User: What surface of its target does this nanobody cover? The target is a CARD domain-containing protein from Acanthochromis polyacanthus.

Target sequence: MSEWLLSARSQLIQGLSDVTVNQLLDRLFDQRVISGEEKDVIRAQTGADKARQLIDRVHRKGPDAVSVLKTALSEVDPFLFRNLNLTFSSGCSGGSGIWVLESILRQFDLHLALYK

Starting nanobody: QVQLQESGGGLVQAGGSLRLSCAASGNIFSELNAGWYRQAPGKEREFVAAIFRGGRTDYADSVKGRFTISRDNAKNTVYLQMNSLKPEDTAVYYCASGPIIYWGQGTQVTVSS

This is the structural model for those sequences.
């Protein structure tokens, strides 16, 4: 889990918009991964520094925090999640693509139900 | 909030071309990752193409070489140029952005043999 975050770090920094980071912060706060103060400090930043602060802070909090971030990304930005997860699947089985596909399909179905 | 509106679908003969457009309200679209999914009746939704911040693109294998995704930041619009269309490309095409909370209503593409 933490290996995935380190491997994907540079592409996450490039791919995460300020809007996406703010939505991830809300999810991390709701799941008690970060404090309200941590959320506010990162929310006030912009650009690549904002994404770096999110990623590095979550990495330092350990593998459970990384798991929450990965799940939140799959819900918030399925295009980036799909791309990074197919590229940087940690050394699990060659069947990890099934997990990624199921997450994307579940997210799409939920979204359609909310916005139909 | 950003709203997405797809256009450009229609009926076309096999081998033909269409260009889909996905216009967004507001001017933040250029900072988002965006892309296209499609769904044919009785089939699962499938990823078609994505364009990321900075211009990198990604394509499903089934459309690679035939479809091109692009973005015009001045118009807040993402395009899907579809060439060499096949009957199996028949589907409703949906535009979406990351974050996922922005989805369009879909546009029908029908490719006749």
């Amino acid at each position: 889990m933490s290996e995935w975050l380190l491997s994907a770090r540079s592409q996450l920094i490039q791919g995460l918009s300020d809007v996406t980071v703010n939505q991830l912060l809300d999810r991390l706060f709701d799941q008690r991964v970060i404090s309200g103060e941590e959320k506010d400090v990162i929310r006030a930043q912009t650009g690549a520094d904002k994404a770096r602060q999110l990623i590095d802070r979550v990495h330092r909090k350990g593998p459970d925090a990384v798991s929450v971030l990965k799940t939140a990304l799959s819900e918030v930005d399925p295009f980036l999640f799909r791309n990074l997860n197919l590229t940087f699947s940690s050394g699990c089985s060659g069947g990890s693509g099934i997990w990624v596909l199921e997450s994307i399909l579940r997210q799409f179905d939920l979204h359609l139900a909310l916005y139909k | 909030q950003v709203q997405l509106q797809e256009s450009g679908g229609g009926l076309v003969q096999a081998g033909g071309s269409l260009r889909l457009s996905c216009a967004a309200s507001g001017n933040i679209f250029s900072e988002l990752n965006a892309g296209w999914y499609r769904q044919a009746p009785g089939k699962e939704r499938e990823f078609v193409a994505a364009i990321f911040r900075g211009g990198r693109t990604d394509y499903a294998d089934s459309v690679k070489g035939r479809f091109t995704i692009s973005r015009d930041n001045a118009k807040n619009t993402v395009y899907l140029q579809m060439n060499s269309l096949k009957p199996e490309d028949t589907a409703v095409y949906y535009c979406a952005s990351g974050p996922i909370i922005y989805w369009g209503q879909g546009t029908q593409v029908t490719v006749s043999s």

Reply: It covers a mostly helical surface. The target's Phe79 lies against the binder's Tyr37, Phe47, Ala50, Phe52 and Ala96. Around it, the target offers polar Asp77, Arg82 and Asn83, the stretch from Gln14 to Val19, and a patch near Phe108. Numbering is sequential along each chain, not an antibody scheme. All structures and outcomes here come from computation, not measurement.

User: The first step changes the binder's isoleucine 28 to proline and proline 99 to aspartate. What happens?

Reply: Predicted affinity falls, so the starting design remains the current lead. Ile28 in CDR1 and Pro99 in CDR3 both rest on the target's Val19, and Pro99 also meets Gln23 and Val76. The variant has no reliable pose. Charge may suit this largely nonpolar patch poorly, but either substitution could be responsible.

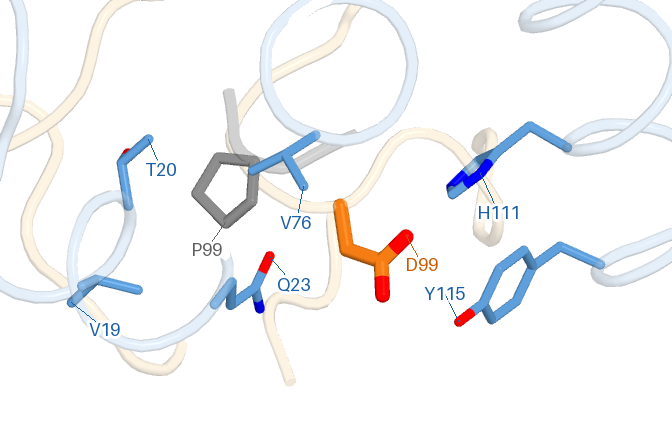
Proline 99 to aspartate, overlaid on the earlier pose near Val19, Gln23 and Val76, with the old side chain gray, the new orange and target residues blue. Dashes in these pictures mark polar contacts in a single prediction; only those that persist from model to model count as bonds in the text.

User: What about asparagine 33 to serine, in CDR1?

Reply: It is predicted to be helpful and joins the current lead. Asn33 hydrogen-bonds to the target's Asp77 and Gly15 backbone. Serine keeps only the Asp77 bond but now lies against Phe79, suggesting that a smaller polar group fits better. The binder's Glu31 gains a backbone bond to the target's Ser17, while binder Arg53 shifts from Leu16 to Gly15.

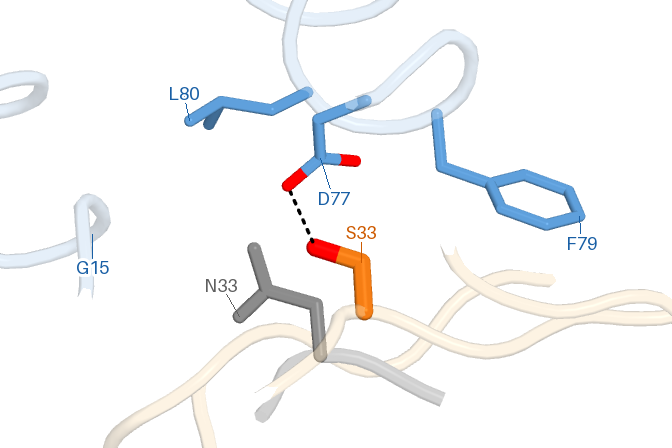
Asparagine 33 to serine, with the target's Gly15, Asp77 and Phe79.

User: And glycine 35 to valine?

Reply: This comes out far behind in the prediction. Gly35 just grazes the target's Phe79, and valine yields no dependable pose. A branched side chain probably takes space that the ring needs.

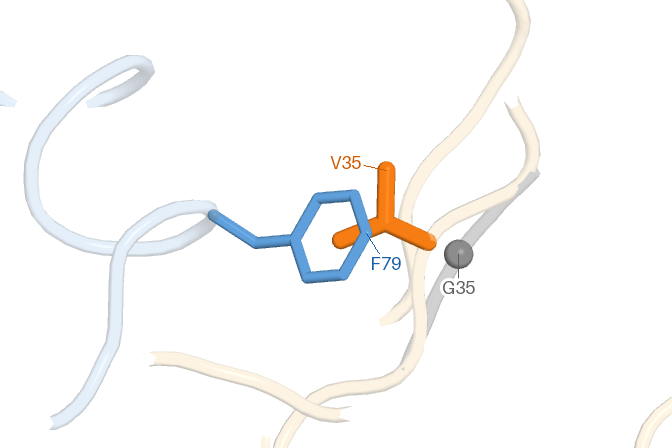
Glycine 35 to valine, overlaid on the earlier pose beside the target's Phe79.

User: How does arginine 56 to glutamine fare, in CDR2?

Reply: Predicted affinity falls sharply. In the current lead, Arg56 hydrogen-bonds to the target's Gln11 and Asn83. The variant cannot be placed with confidence; glutamine may be too short to bridge those partners.

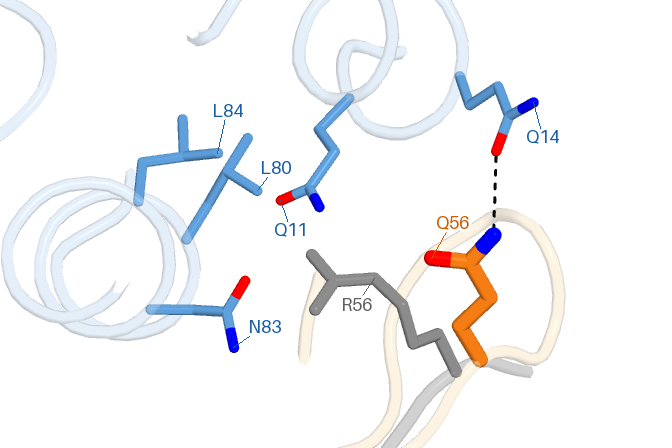
Arginine 56 to glutamine, with the target's Gln11 and Asn83.

User: And arginine 56 to histidine?

Reply: It is predicted to be very harmful, again with an uncertain pose. Histidine can hydrogen-bond, but its compact ring presumably lacks arginine's reach toward the target's Gln11 and Asn83.

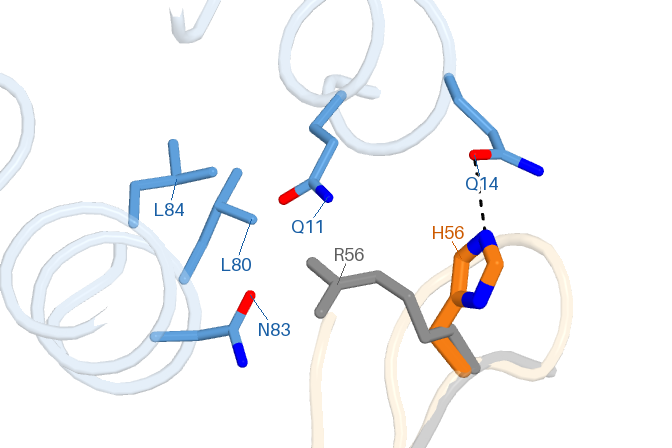
Arginine 56 to histidine, near the target's Gln11 and Asn83.

User: What does glycine 35 to aspartate do?

Reply: Predicted affinity drops steeply, and no trustworthy pose emerges. Aspartate would put charge and bulk beside the target's Phe79. Since valine also does badly, lack of room is the simplest inference.

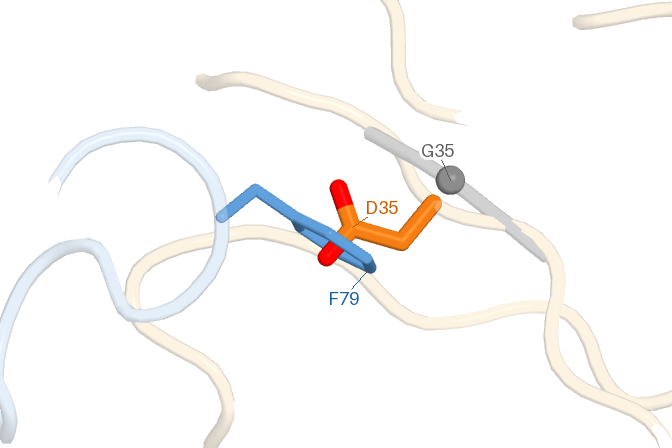
Glycine 35 to aspartate, overlaid on the earlier pose by the target's Phe79.

User: The next step pairs leucine 32 to asparagine with isoleucine 100 to tyrosine. How does it compare?

Reply: The pair comes out ahead in the prediction, and both carry forward. Binder position 32 skims the target's Thr20 before and after. Position 100 exchanges faint contacts with the target's Glu75, Pro78 and Gln107 for one with Gln23, and binder Glu31 loses its Ser17 bond. These contacts don't explain the gain, and neither substitution can be credited alone.

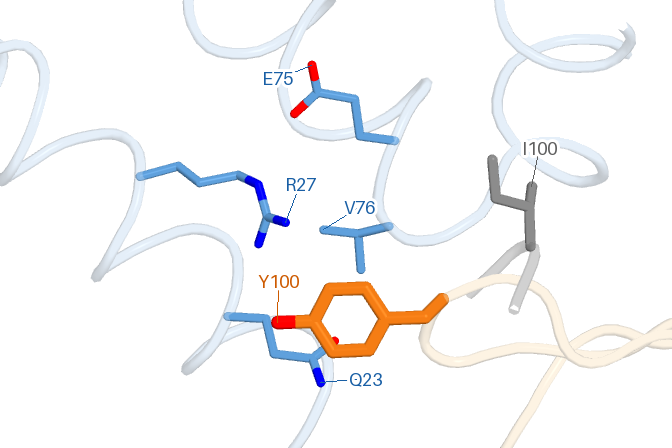
Isoleucine 100 to tyrosine, with the old binder overlaid on the new pose near the target's Gln23 and Glu75.

User: What about phenylalanine 52 to tyrosine with arginine 56 to serine?

Reply: Together they are predicted to be very harmful. Phe52 sits against the target's Phe79, Leu80 and Asn83, and Arg56 also bonds to Asn83. No reliable pose remains, perhaps because neighboring CDR2 supports change at once.

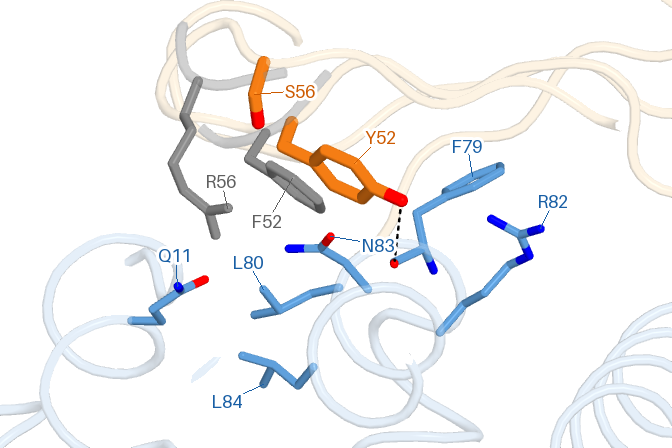
Phenylalanine 52 to tyrosine and arginine 56 to serine, with the target's Gln11, Phe79, Leu80 and Asn83.

User: And isoleucine 101 to tyrosine, in CDR3?

Reply: Predicted affinity rises, making this the current lead. Ile101 touches the target's Pro78 and Gln107. Tyrosine instead lies along Val76, Asp77, Pro78 and Phe79 and hydrogen-bonds to Asp77. A broad ring with a polar tip seems well matched to this mixed surface.

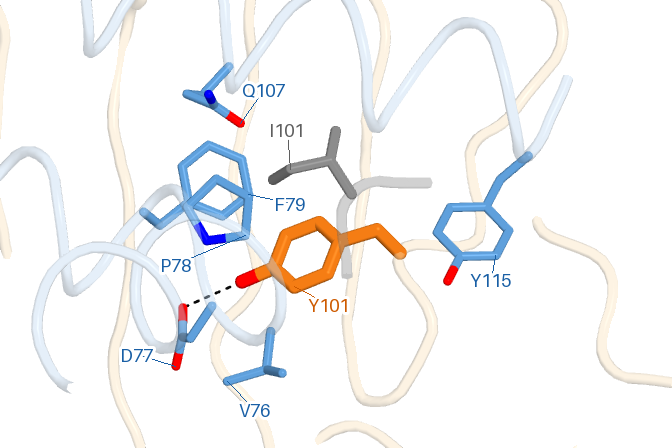
Isoleucine 101 to tyrosine, with the target's Val76, Asp77, Pro78 and Phe79.

User: What follows from arginine 56 to serine plus tyrosine 101 to phenylalanine?

Reply: The variant comes out behind in the prediction. Ser56 makes no lasting contact, giving up the bonds to the target's Gln11 and Asn83. Phe101 keeps Pro78 and Phe79 and reaches Phe108, but loses Val76 and Asp77. Either loss could contribute.

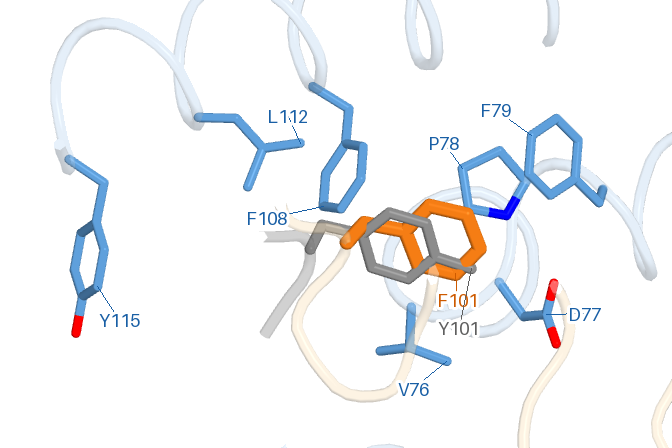
Tyrosine 101 to phenylalanine, with the target's Asp77, Pro78, Phe79 and Phe108.

User: How about aspartate 58 to glycine?

Reply: Predicted affinity falls a long way. Asp58 in CDR2 forms a salt bridge with the target's Arg82 and a hydrogen bond with Asn83. Glycine has no side chain for either, which likely explains why the pose becomes uncertain.

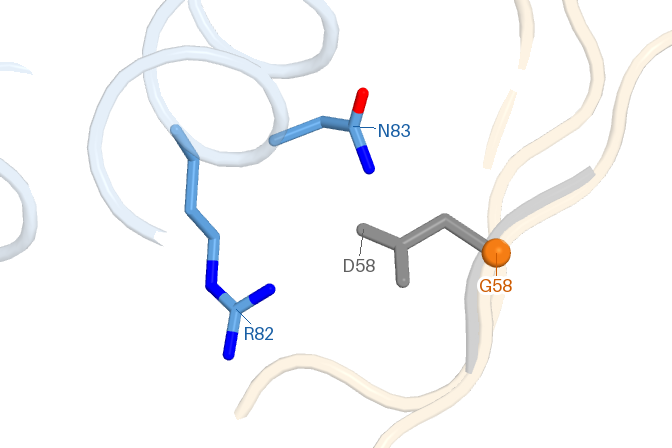
Aspartate 58 to glycine, overlaid on the earlier pose beside the target's Arg82 and Asn83.

User: And phenylalanine 52 to asparagine with arginine 56 to serine?

Reply: That comes out far behind in the prediction, without a dependable pose. It removes both the ring against the target's Phe79 and Leu80 and the long link to Gln11 and Asn83. Small polar groups probably replace neither, though their effects can't be separated here.

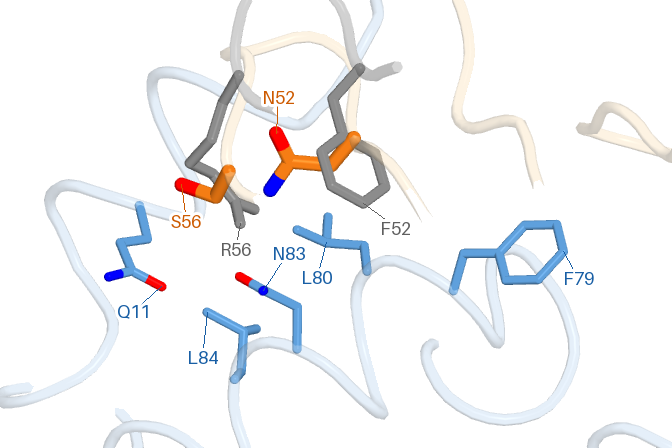
Phenylalanine 52 to asparagine and arginine 56 to serine, near the target's Gln11, Phe79, Leu80 and Asn83.

User: What does phenylalanine 52 to tyrosine do alone?

Reply: It is predicted to be very harmful. Tyrosine keeps the contacts with the target's Phe79, Leu80 and Asn83, and even adds a hydrogen bond to the Phe79 backbone. The binder's Asp58 stops nestling against Asn83, but that hardly accounts for so large a drop. An extra hydrogen bond does not guarantee a gain.

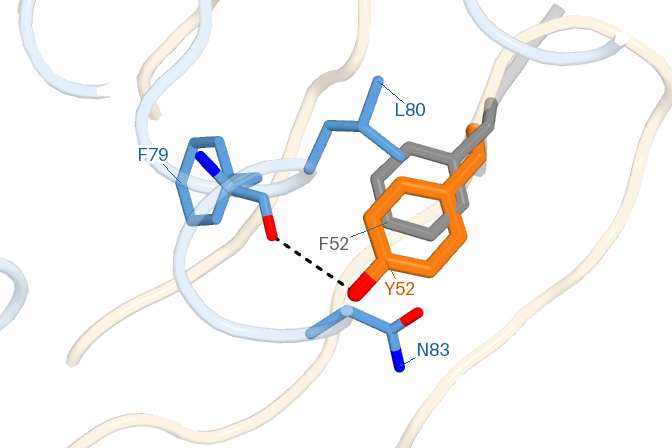
Phenylalanine 52 to tyrosine, with the target's Phe79, Leu80 and Asn83.

User: What about arginine 56 to leucine with tyrosine 100 to phenylalanine?

Reply: Predicted affinity falls steeply, and the pose is unresolved. Leucine cannot make arginine's bonds to the target's Gln11 and Asn83, whereas Tyr100 only brushes Gln23. Position 56 is the likelier cause, though this step doesn't isolate it.

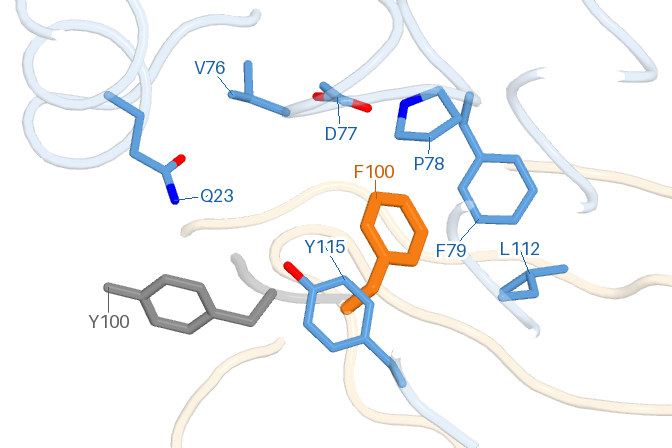
Tyrosine 100 to phenylalanine, overlaid on the earlier pose near the target's Gln23 and Val76.

User: And arginine 56 to asparagine?

Reply: In the prediction it comes out far behind. Asn56 merely grazes the target's Gln14, and the bonds to Gln11 and Asn83 disappear. As with glutamine and histidine, polarity without arginine's length and charge appears insufficient.

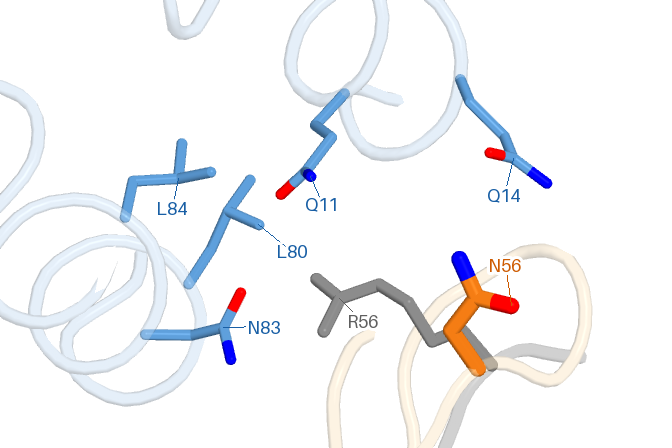
Arginine 56 to asparagine, with the target's Gln11, Gln14 and Asn83.

User: How do alanine 34 to isoleucine and arginine 53 to tyrosine fare?

Reply: They are predicted to be harmful. Position 34 barely meets the target's Phe79 either way. Tyr53 lies along the target's Gly15, Leu16 and Ser17 but lacks arginine's bond to the Gln14 backbone. The binder's Glu31 gains contacts with Ser17 and Val19, while its Tyr101 loses Asp77. The lost bonds may outweigh the added packing, but neither substitution is tested alone.

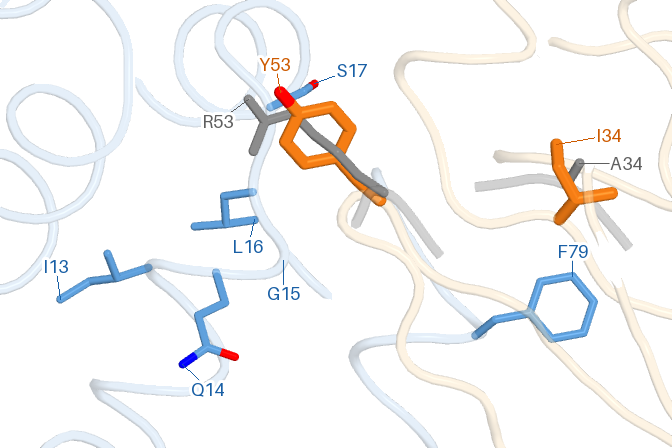
Alanine 34 to isoleucine and arginine 53 to tyrosine, with the target's Gln14 to Ser17 and Phe79.

User: And tyrosine 100 to threonine with tyrosine 101 to phenylalanine?

Reply: The pair is predicted to be harmless, with about the same result, so the current lead stays. Thr100 brushes the target's Gln23 as tyrosine does, while Phe101 keeps only Pro78. Unless threonine compensates, Tyr101's bond to Asp77 is dispensable, which points toward Ser56 as the trouble in the earlier pairing with Phe101.

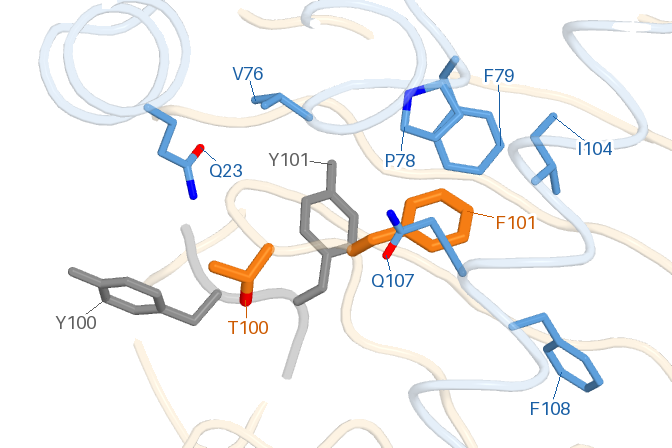
Tyrosine 100 to threonine and tyrosine 101 to phenylalanine, near the target's Gln23, Pro78 and Phe79.

User: What about serine 33 to tyrosine?

Reply: Predicted affinity falls sharply, with no convincing pose. Ser33 bonds to the target's Asp77 while tucked against Phe79. Tyrosine also has a hydroxyl, but its ring is probably too large for the space.

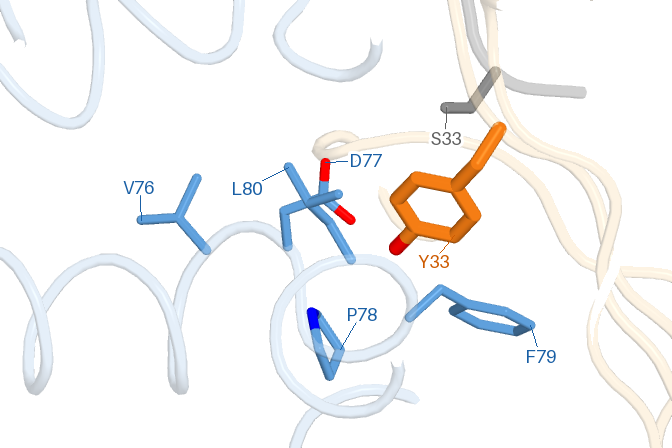
Serine 33 to tyrosine, with the target's Asp77 and Phe79.

User: Which design is best overall, and what does this target want?

Reply: The best carries leucine 32 to asparagine, asparagine 33 to serine, isoleucine 100 to tyrosine and isoleucine 101 to tyrosine. It comes out far ahead of the start in the prediction, with a moderately confident interface.

Final sequence: QVQLQESGGGLVQAGGSLRLSCAASGNIFSENSAGWYRQAPGKEREFVAAIFRGGRTDYADSVKGRFTISRDNAKNTVYLQMNSLKPEDTAVYYCASGPYYYWGQGTQVTVSS

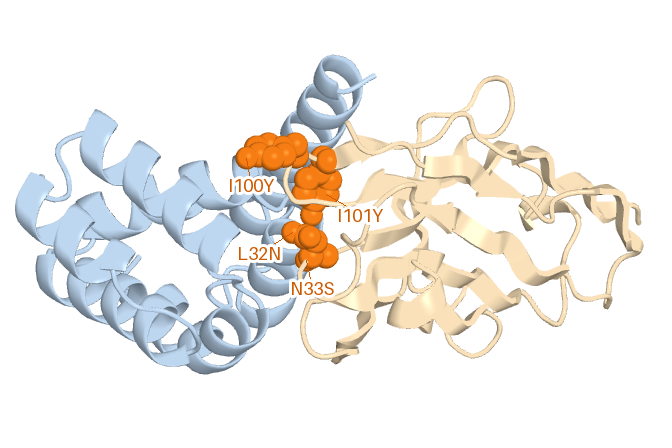
The final complex, target pale blue and binder pale orange, with side chains that differ from the start as orange spheres.

The predictions favor enclosing the target's Phe79 with the binder's Phe47, Ala50, Phe52 and Ala96, leaving room with Gly35 and a small polar Ser33 that bonds to Asp77. An aromatic ring at binder position 101 suits the target's Pro78 region, with the hydroxyl possibly optional, while position 100 appears tolerant.

At the polar edge, they favor the binder's long Arg56 reaching the target's Gln11 and Asn83, its acidic Asp58 facing Arg82 and, less certainly, its Arg53 bonding to the Gln14 backbone. They disfavor bulk at binder positions 33 and 35, a hydroxyl on the ring at 52, shorter side chains at 56 and losing the acidic side chain at 58.